Substitutions in an antibody Fv directed at a DUF1108 family protein

The target is a DUF1108 family protein: MYYKTGDVCQKIINVDGFDFRLRVKKRAYSVEIVVLDPERNSIDGLLVSDENDLYTALDILKQTIYEWIEFNTDEQDKLINLIMK

The starting binder is an antibody Fv: VH: EVQLQESGPSLVKPSQTLSLTCSVTGDSITRYAWSWIRKFPGNKLEYMGYILYRGRVFYHPSLKSRISITRDTSKNQYYLQLNSVTTEDTATYYCARMNKPYWGQGTSVTVSS VL: DIVLTQSPATLSVTPGDSVSLSCRASQSVDDELHWYQQKSHESPRLLIKYISSRESGIPSRFSGSGSGTDFTLSINSVETEDFGMYFCQQDLYIEQTFGGGTKLEIK

Backbone model:
């Protein structure tokens, strides 16, 4: 799930059937993280300069992903997902 | 259909602050990235910065000390402020949604005494 | 910063000619290379996204190719409405950039 070091790395993550992209630009003492939706629109991002803040940053970005999914899941799909779980 | 419209002054004096408004219809500005882009007289385009889903901003490094992008979600508008302008800031300013080709018409701004 | 260098700066052609416009990146931009057209007094118009994917409504005479750092926009049989500016653009990084542009003009 973690990207390798380099100038720019990205990972495609599937959440509830939607493919998001997590783009990471590593710097000497910081990490720039951006989340893209399935159509590659940038929807959120953070600059993390302290590695102790990495989990908080990822948690914040995960909240944005779920808010995106809630907005972009129609009523029928929400009902089907509820029933099948 | 998504539509964007820029508004603001067409003439600004050096050392003043340039303030522009982008009015958006057909989509919520709390979704996706919404950007400011400018075109200089020599036909060069520059991304100035953008505001994201939860209101976070990213700025072009050359502008970081002078630029501010903000929004008012109740009006579905987002704003550009560029401080301490010089004649080099003379350009056509566009607001745009980054993913789809939804651009405003552009507004021409001249910085002159 | 990633620099996109477009060549030629100006390309003078007669309608019916076929042309190729070059865009070179200072480092790899993966597939995040897009092409815009801008005619006089108009806003930029997205032609090609992700190197070669034509936007809806864009005529088939426009095509894109390339990989990594070298990219080409091709126009087969230029029509009179095609004259104007052409920009490549990358959005792989948080700081997005445009190329310097190629002006396509009538000879």
């Amino acid at each position: 799930m973690y990207y390798k070091t380099g100038d720019v790395c990205q990972k495609i993550i599937n959440v509830d059937g939607f493919d998001f992209r997590l783009r990471v630009k590593k710097r000497a003492y910081s990490v720039e993280i951006v989340v893209l939706d399935p159509e590659r629109n940038s929807i959120d991002g953070l600059l993390v300069s302290d590695e102790n803040d990495l989990y908080t940053a990822l948690d914040i970005l995960k909240q944005t992903i779920y808010e995106w999914i809630e907005f972009n899941t129609d009523e029928q799909d929400k009902l089907i997902n509820l029933i099948m779980k | 259909e998504v539509q964007l419209q820029e508004s603001g002054p067409s003439l600004v004096k050096p050392s003043q602050t340039l303030s522009l408004t982008c009015s958006v219809t057909g989509d919520s500005i709390t979704r996706y990235a919404w950007s400011w882009i400018r075109k200089f007289p020599g036909n060069k385009l520059e991304y100035m910065g953008y505001i994201l889903y939860r209101g976070r901003v990213f700025y072009h490094p050359s502008l970081k000390s002078r630029i501010s992008i903000t929004r008012d979600t109740s009006k579905n508008q987002y704003y550009l402020q560029l401080n301490s302008v010089t004649t080099e800031d003379t350009a056509t300013y566009y607001c745009a949604r980054m993913n789809k080709p939804y651009w405003g018409q552009g507004t021409s701004v001249t910085v002159s005494s | 910063d990633i620099v996109l260098t477009q060549s030629p700066a100006t390309l003078s052609v007669t309608p019916g000619d076929s042309v190729s416009l070059s865009c070179r990146a200072s480092q790899s931009v993966d597939d995040e290379l897009h092409w815009y057209q801008q005619k006089s007094h108009e806003s930029p118009r997205l032609l090609i996204k992700y190197i070669s994917s034509r936007e809806s409504g864009i005529p088939s005479r426009f095509s894109g190719s390339g990989s990594g750092t070298d990219f080409t926009l091709s126009i087969n049989s230029v029509e009179t409405e095609d004259f104007g500016m052409y920009f490549c653009q990358q959005d792989l990084y948080i700081e997005q950039t445009f190329g310097g542009g190629t002006k396509l003009e009538i000879k």

The site spans target strands carrying V8, R23, K25, E32, V34 and I43 to L47, a loop from E39 to S42, and a helical face with T64, E67 and F71. The structures here are predictions, and every binding outcome is inferred from them rather than measured.

Binder residues are marked VH or VL and numbered sequentially along each chain; unmarked residues belong to the target. Each trial starts from the parent, the best design so far.

Trial 1 combines VH L52N and VL D31Y. In the parent, the CDR-H2 leucine rests against target S42 and D44, and the CDR-L1 aspartate forms a salt bridge with R40. The predicted binding call is a large loss. No reliable pose emerges, so contacts cannot show which substitution is responsible.

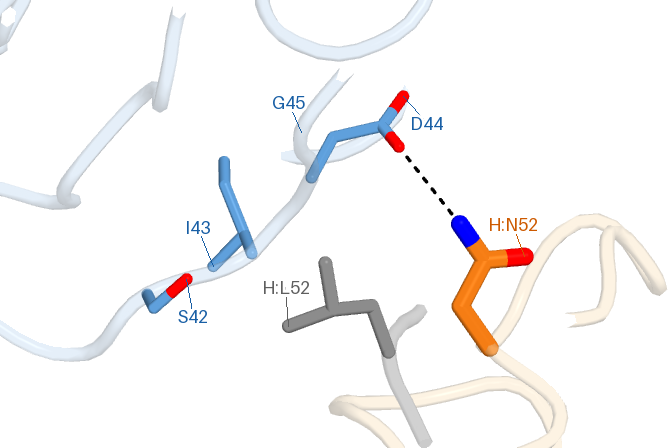
VH L52N near target S42, I43 and D44, with the old side chain gray, the new one orange and target residues blue. Dashes in these pictures mark polar contacts in a single prediction; the discussion ignores those that don't recur across predictions.

Trial 2 pairs VH L52N with VH R54Q, replacing that same leucine and an arginine that touches target T64 and pairs with E67. The variant's predicted binding falls far below the parent's. Again the complex cannot be placed with confidence. VH L52N, common to both trials, is a suspect, but it is not tested alone.

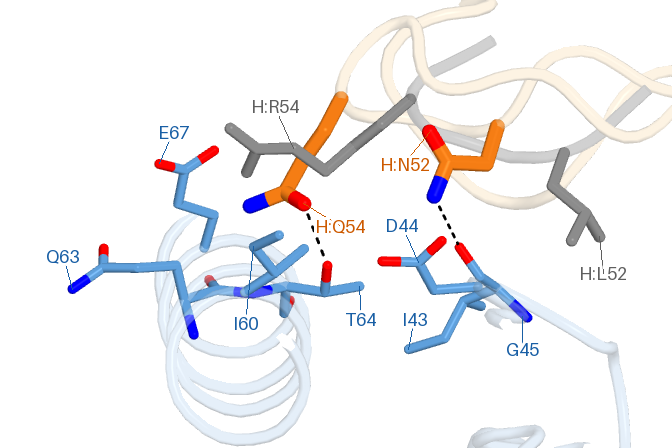
VH R54Q and VH L52N near target D44, T64 and E67.

Trial 3 makes VH R56F and VH F58M. The arginine pairs with target D44 and touches L46, while the phenylalanine lies on G45 and L46. The model suggests that affinity stays about where it was, so the parent is kept. VH F56 now covers G45 and L46, and VH M58 only grazes R27. One ring may be standing in for the other.

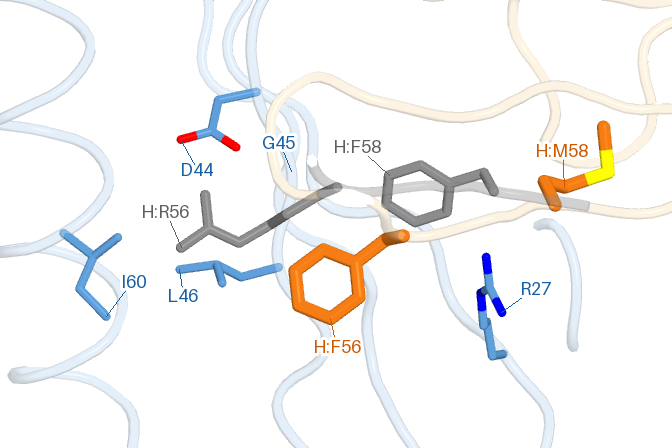
VH R56F and VH F58M with target R27, D44, G45 and L46.

Trial 4 makes VH Y53L and VH R56T. The tyrosine shares a backbone hydrogen bond with target I43 and touches I43, T64 and E67; the arginine meets D44 and L46. The computed call is essentially no change, and the parent stays. VH L53 contacts I43 and D44, and VH T56 reaches L47. New packing may offset the salt bridges lost to D44 and, from VH R54, to E67.

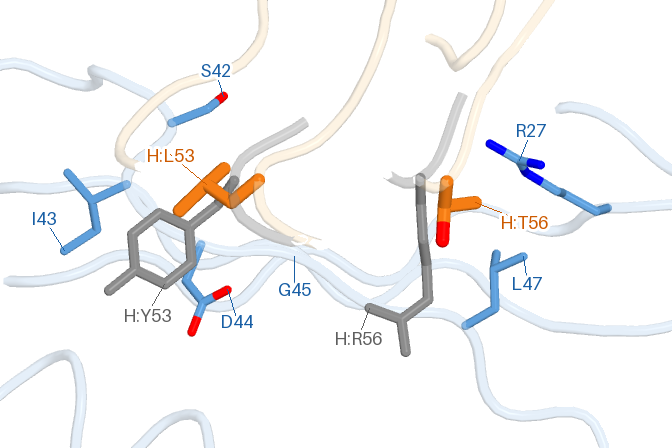
VH Y53L and VH R56T near target I43, D44 and L47, with the old binder laid onto the new pose.

Trial 5 combines VH R31L and VL D31V. The CDR-H1 arginine leans on target F71, and the aspartate pairs with R40. In predicted binding, the variant underperforms the parent by a wide margin. There is no trustworthy pose to interpret, although losing the R40 salt bridge could contribute both here and in trial 1.

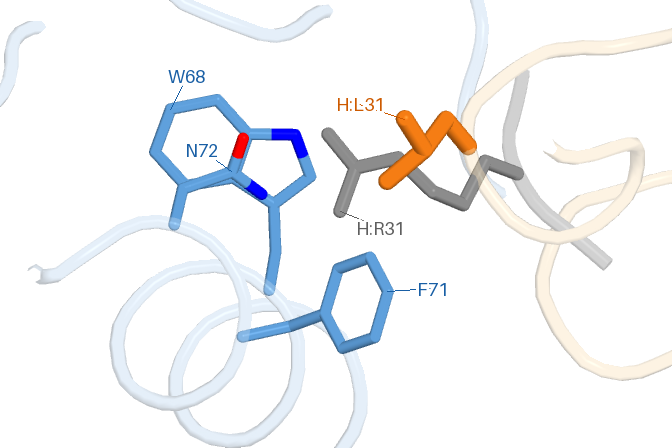
VH R31L beside target W68, F71 and N72.

Trial 6 makes VH R54S alone, removing the arginine that contacts target T64 and pairs with E67. The model suggests higher affinity than before, and this variant becomes the parent. The serine forms a backbone hydrogen bond with I43 and both touches and hydrogen-bonds to D44, while VH A33 loses its backbone bond to S42. A small polar residue probably lets CDR-H2 settle against the strand, which seems worth more than the salt bridge to the helix.

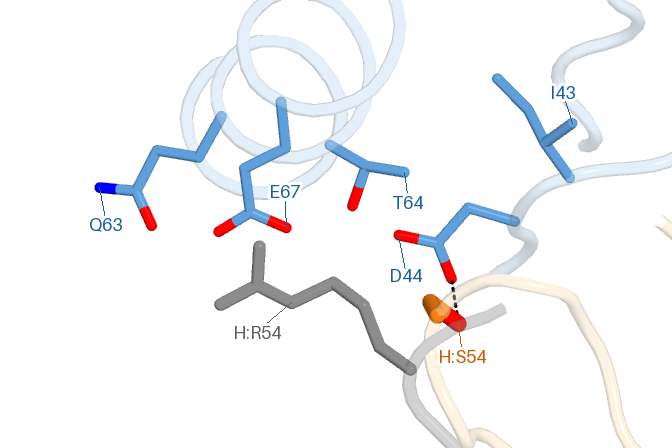
VH R54S with target I43, D44, T64 and E67.

Trial 7 makes VL Y50R and VL I94D. The CDR-L2 tyrosine lies against target R40; the CDR-L3 isoleucine touches E32, V34 and L47 and bonds to E32 through its backbone. The predicted call is a loss. VL R50 hydrogen-bonds to the E39 backbone but sits near positive R40. VL D94 pairs with K25 and R27 but sits near negative E32. Repulsion and lost nonpolar packing may outweigh the new bonds.

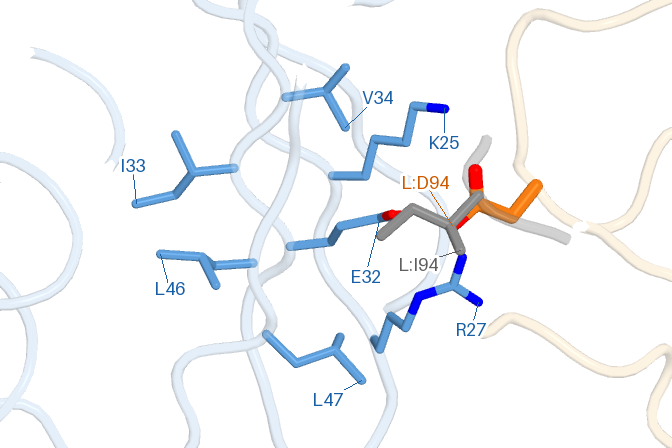
VL I94D among target K25, R27, E32, V34 and L47.

Trial 8 makes VH L52I, at a leucine now touching target S42, I43 and D44. The variant's modelled binding is far weaker than the parent's. No dependable pose is available to explain this. Isoleucine is just as nonpolar but branches closer to the backbone, so this result, alongside the asparagine variants, suggests that the position needs leucine's particular shape and character.

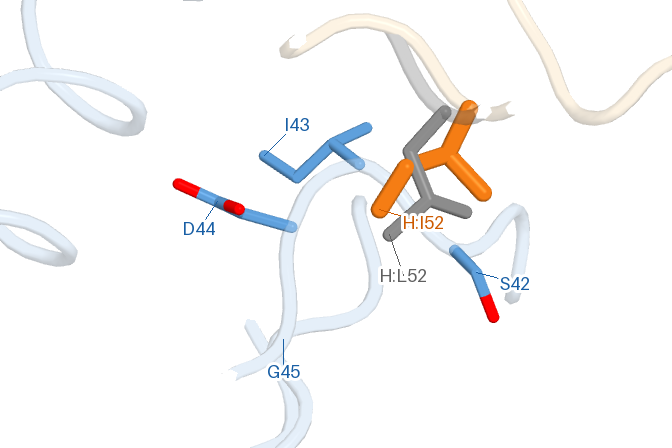
VH L52I beside target S42, I43, D44 and G45.

Trial 9 combines VH A33P and VL Y93F. The alanine hardly reaches target S42, and the tyrosine contacts V8 and K25. The model puts affinity higher than before, and both substitutions are carried forward. VH P33 fits against N41 and S42, while VL F93 touches V8, R23, V24, K25, E32 and V34. Closer packing is the likely reason, though the credit cannot be divided.

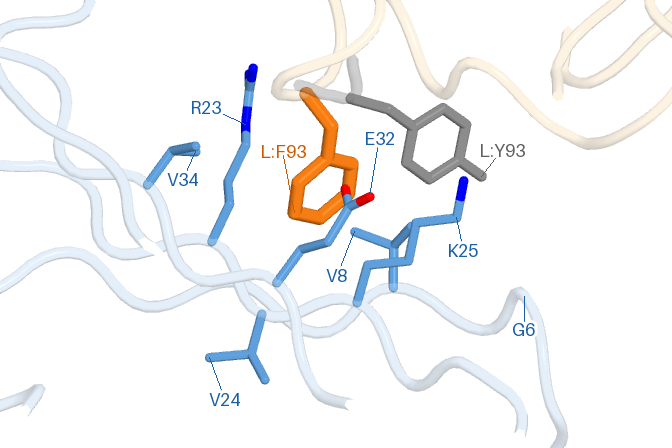
VL Y93F among target V8, R23, K25, E32 and V34.

Trial 10 makes VL Y50N, replacing the ring that lies against target R40. The computed binding call is a loss. The shorter asparagine scarcely reaches R40. An aromatic ring offers an arginine a broad, uncharged surface, which may be what both this variant and the one in trial 7 lack.

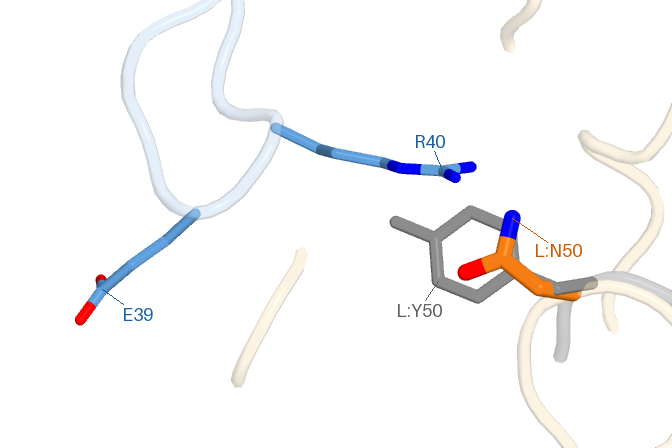
VL Y50N near target E39 and R40.

Trial 11 makes VH P33N, where the proline contacts target N41 and S42. The variant's predicted binding parallels the parent's, and proline is retained. The asparagine hydrogen-bonds to the S42 backbone and VH R56 to that of G45, while VH R31 loses a bond to N72. Polar contacts apparently can replace packing beside this loop.

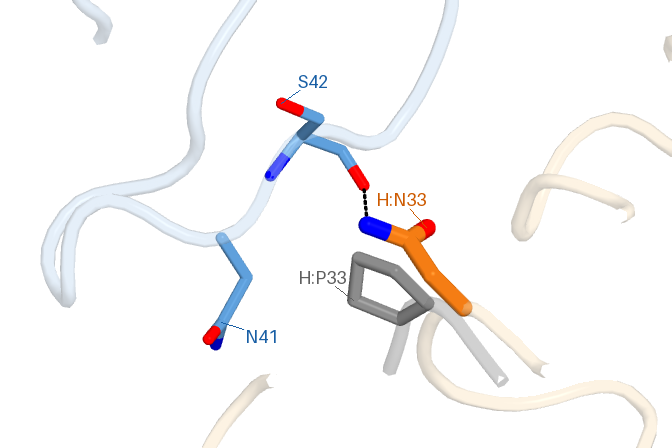
VH P33N beside target N41 and S42.

Trial 12 makes VH R31T and VL E32D. The arginine touches target F71 and hydrogen-bonds to N72; the glutamate forms salt bridges with R23 and R40. The model leaves affinity roughly unchanged, and neither substitution is kept. VH T31 still meets F71, and VL D32 holds both salt bridges, which probably explains the tolerance.

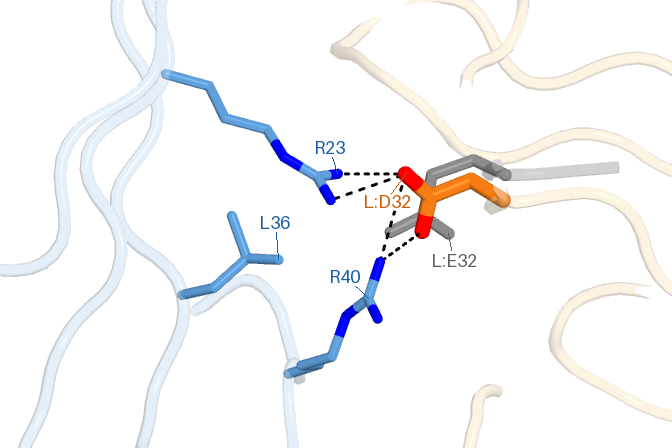
VL E32D with target R23, L36 and R40.

Trial 13 makes VL L92F. The leucine touches target R23 and bonds to it through its backbone. The predicted call is a gain, giving a new parent. The phenylalanine spans V8, R23 and K25, and its backbone bond goes to K25. VL F93 gives up V8, while VH Y53 picks up E67. The larger ring likely covers more of the surface formed by the valine and the nonpolar stems of the two basic residues.

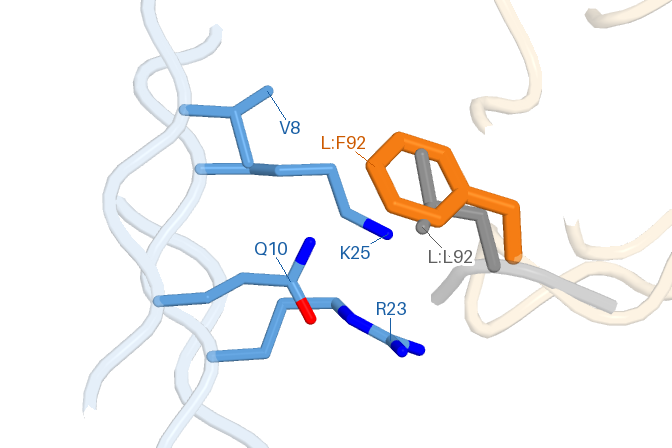
VL L92F with target V8, Q10, R23 and K25.

Trial 14 makes VH R56F alone. The arginine lies against target D44 and L46 and forms a salt bridge with D44. The variant is predicted to underperform the parent. The ring touches only G45, which VH F58 no longer contacts. Losing the charge pair may matter, but replacing this arginine is tolerated in trials 3 and 4, so its value seems to depend on the surrounding residues.

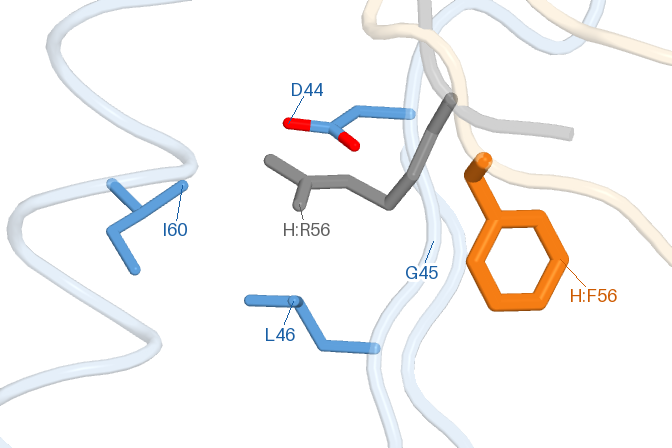
VH R56F near target D44, G45 and L46.

Trial 15 makes VH Y32L, at a tyrosine resting on target N41. The model suggests lower affinity than before. The leucine still touches N41, but VH P33 loses that contact and VH R31 loses its hydrogen bond to N72. The ring may help hold its CDR-H1 neighbors in position.

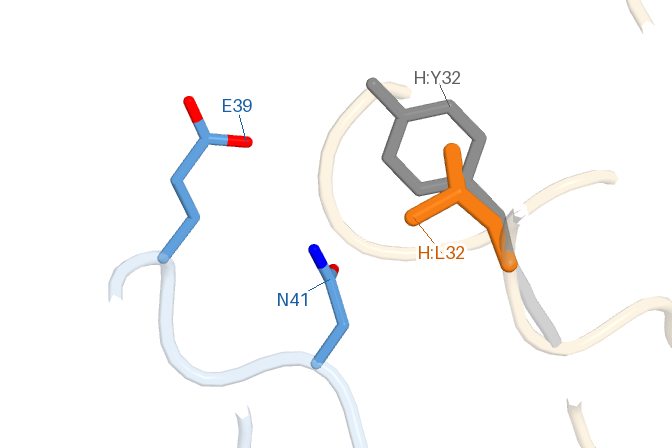
VH Y32L near target E39 and N41.

Trial 16 combines VL D91Y and VL F92Q. The aspartate only brushes target R23, while the phenylalanine covers V8, R23 and K25. The computed call is a loss. VL Y91 makes little contact, and VL Q92 has just a backbone bond to R23. The VL D30 bond to Q10 and the VL E95 salt bridge to R27 also disappear. Lost ring packing is a plausible cause, though the new tyrosine may contribute.

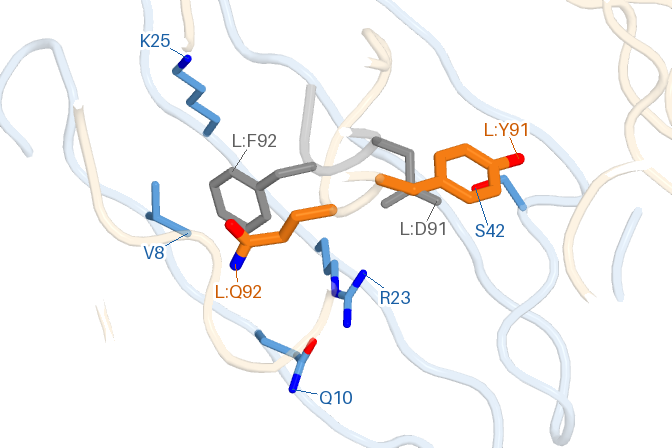
VL F92Q and VL D91Y with target V8, R23, K25 and S42.

Trial 17 makes VL I94K, replacing the isoleucine set against target E32, V34 and L47. The variant's modelled binding falls short of the parent's. The lysine pairs with E32 and still touches V34, but it loses L47, and VL F92 lets go of K25. Together with trial 7, this suggests that the patch prefers a nonpolar side chain to either charge.

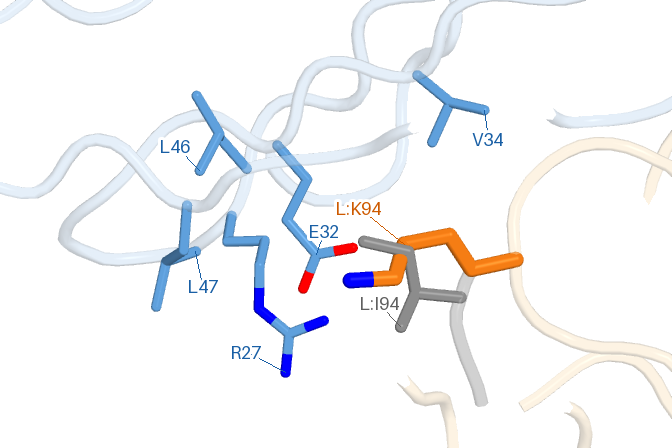
VL I94K among target E32, V34 and L47.

Trial 18 makes VL E32Y and VL F93S. The glutamate pairs with target R23 and R40, and the phenylalanine in this parent rests on K25 alone. The model suggests higher affinity, and both substitutions are kept. VL Y32 lies against Q10, R23 and R40 and hydrogen-bonds to Q10 and R40. VL S93 makes only glancing contacts, while the backbones of VL D91 and VL F92 gain bonds to R23. The tyrosine may more than repay the lost salt bridges, or the serine may let CDR-L3 resettle; this trial cannot separate the two.

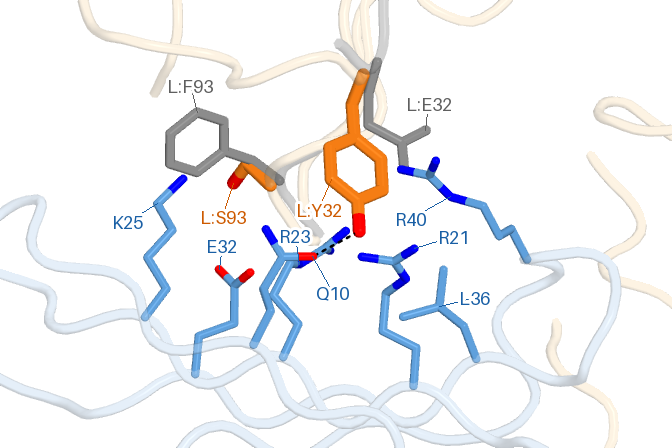
VL E32Y and VL F93S with target Q10, R23, K25 and R40.

The best design overall is this last variant: VH: EVQLQESGPSLVKPSQTLSLTCSVTGDSITRYPWSWIRKFPGNKLEYMGYILYSGRVFYHPSLKSRISITRDTSKNQYYLQLNSVTTEDTATYYCARMNKPYWGQGTSVTVSS VL: DIVLTQSPATLSVTPGDSVSLSCRASQSVDDYLHWYQQKSHESPRLLIKYISSRESGIPSRFSGSGSGTDFTLSINSVETEDFGMYFCQQDFSIEQTFGGGTKLEIK

It differs from the start by VH A33P, VH R54S, VL E32Y, VL L92F and VL Y93S. Its predicted binding is far better than that of the starting Fv, and its interface is modelled with confidence.

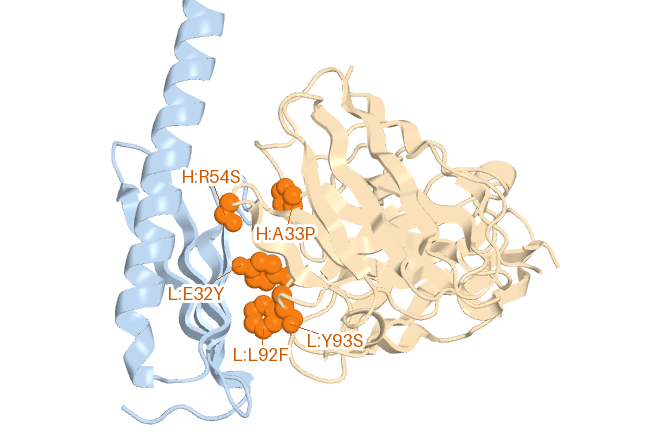
The final complex, with the target pale blue, the binder pale orange and side chains that differ from the start as orange spheres.

Along target S42 to D44, the predictions favor a closely fitted CDR-H2, with leucine at VH 52 and a small polar serine at VH 54. In that setting, arginine at VH 56 pairs with D44, while VH Y53 reaches the helix. Beside N41, they favor tyrosine at VH 32 and accept proline or asparagine at VH 33.

Around target R23, K25 and R40, the predictions favor aromatic surfaces: tyrosine at VL 50, phenylalanine at VL 92, and tyrosine at VL 32 in company with serine at VL 93. The V34 and L47 patch is best served by nonpolar isoleucine at VL 94. Keeping VL D31 opposite R40 looks prudent, although the evidence comes only from paired substitutions.

The predictions argue against reshaping VH L52, putting a charge at VL 94, or removing the rings at VH 32, VL 50 and VL 92. On this target, a new salt bridge is not expected to help when it comes at the cost of close packing.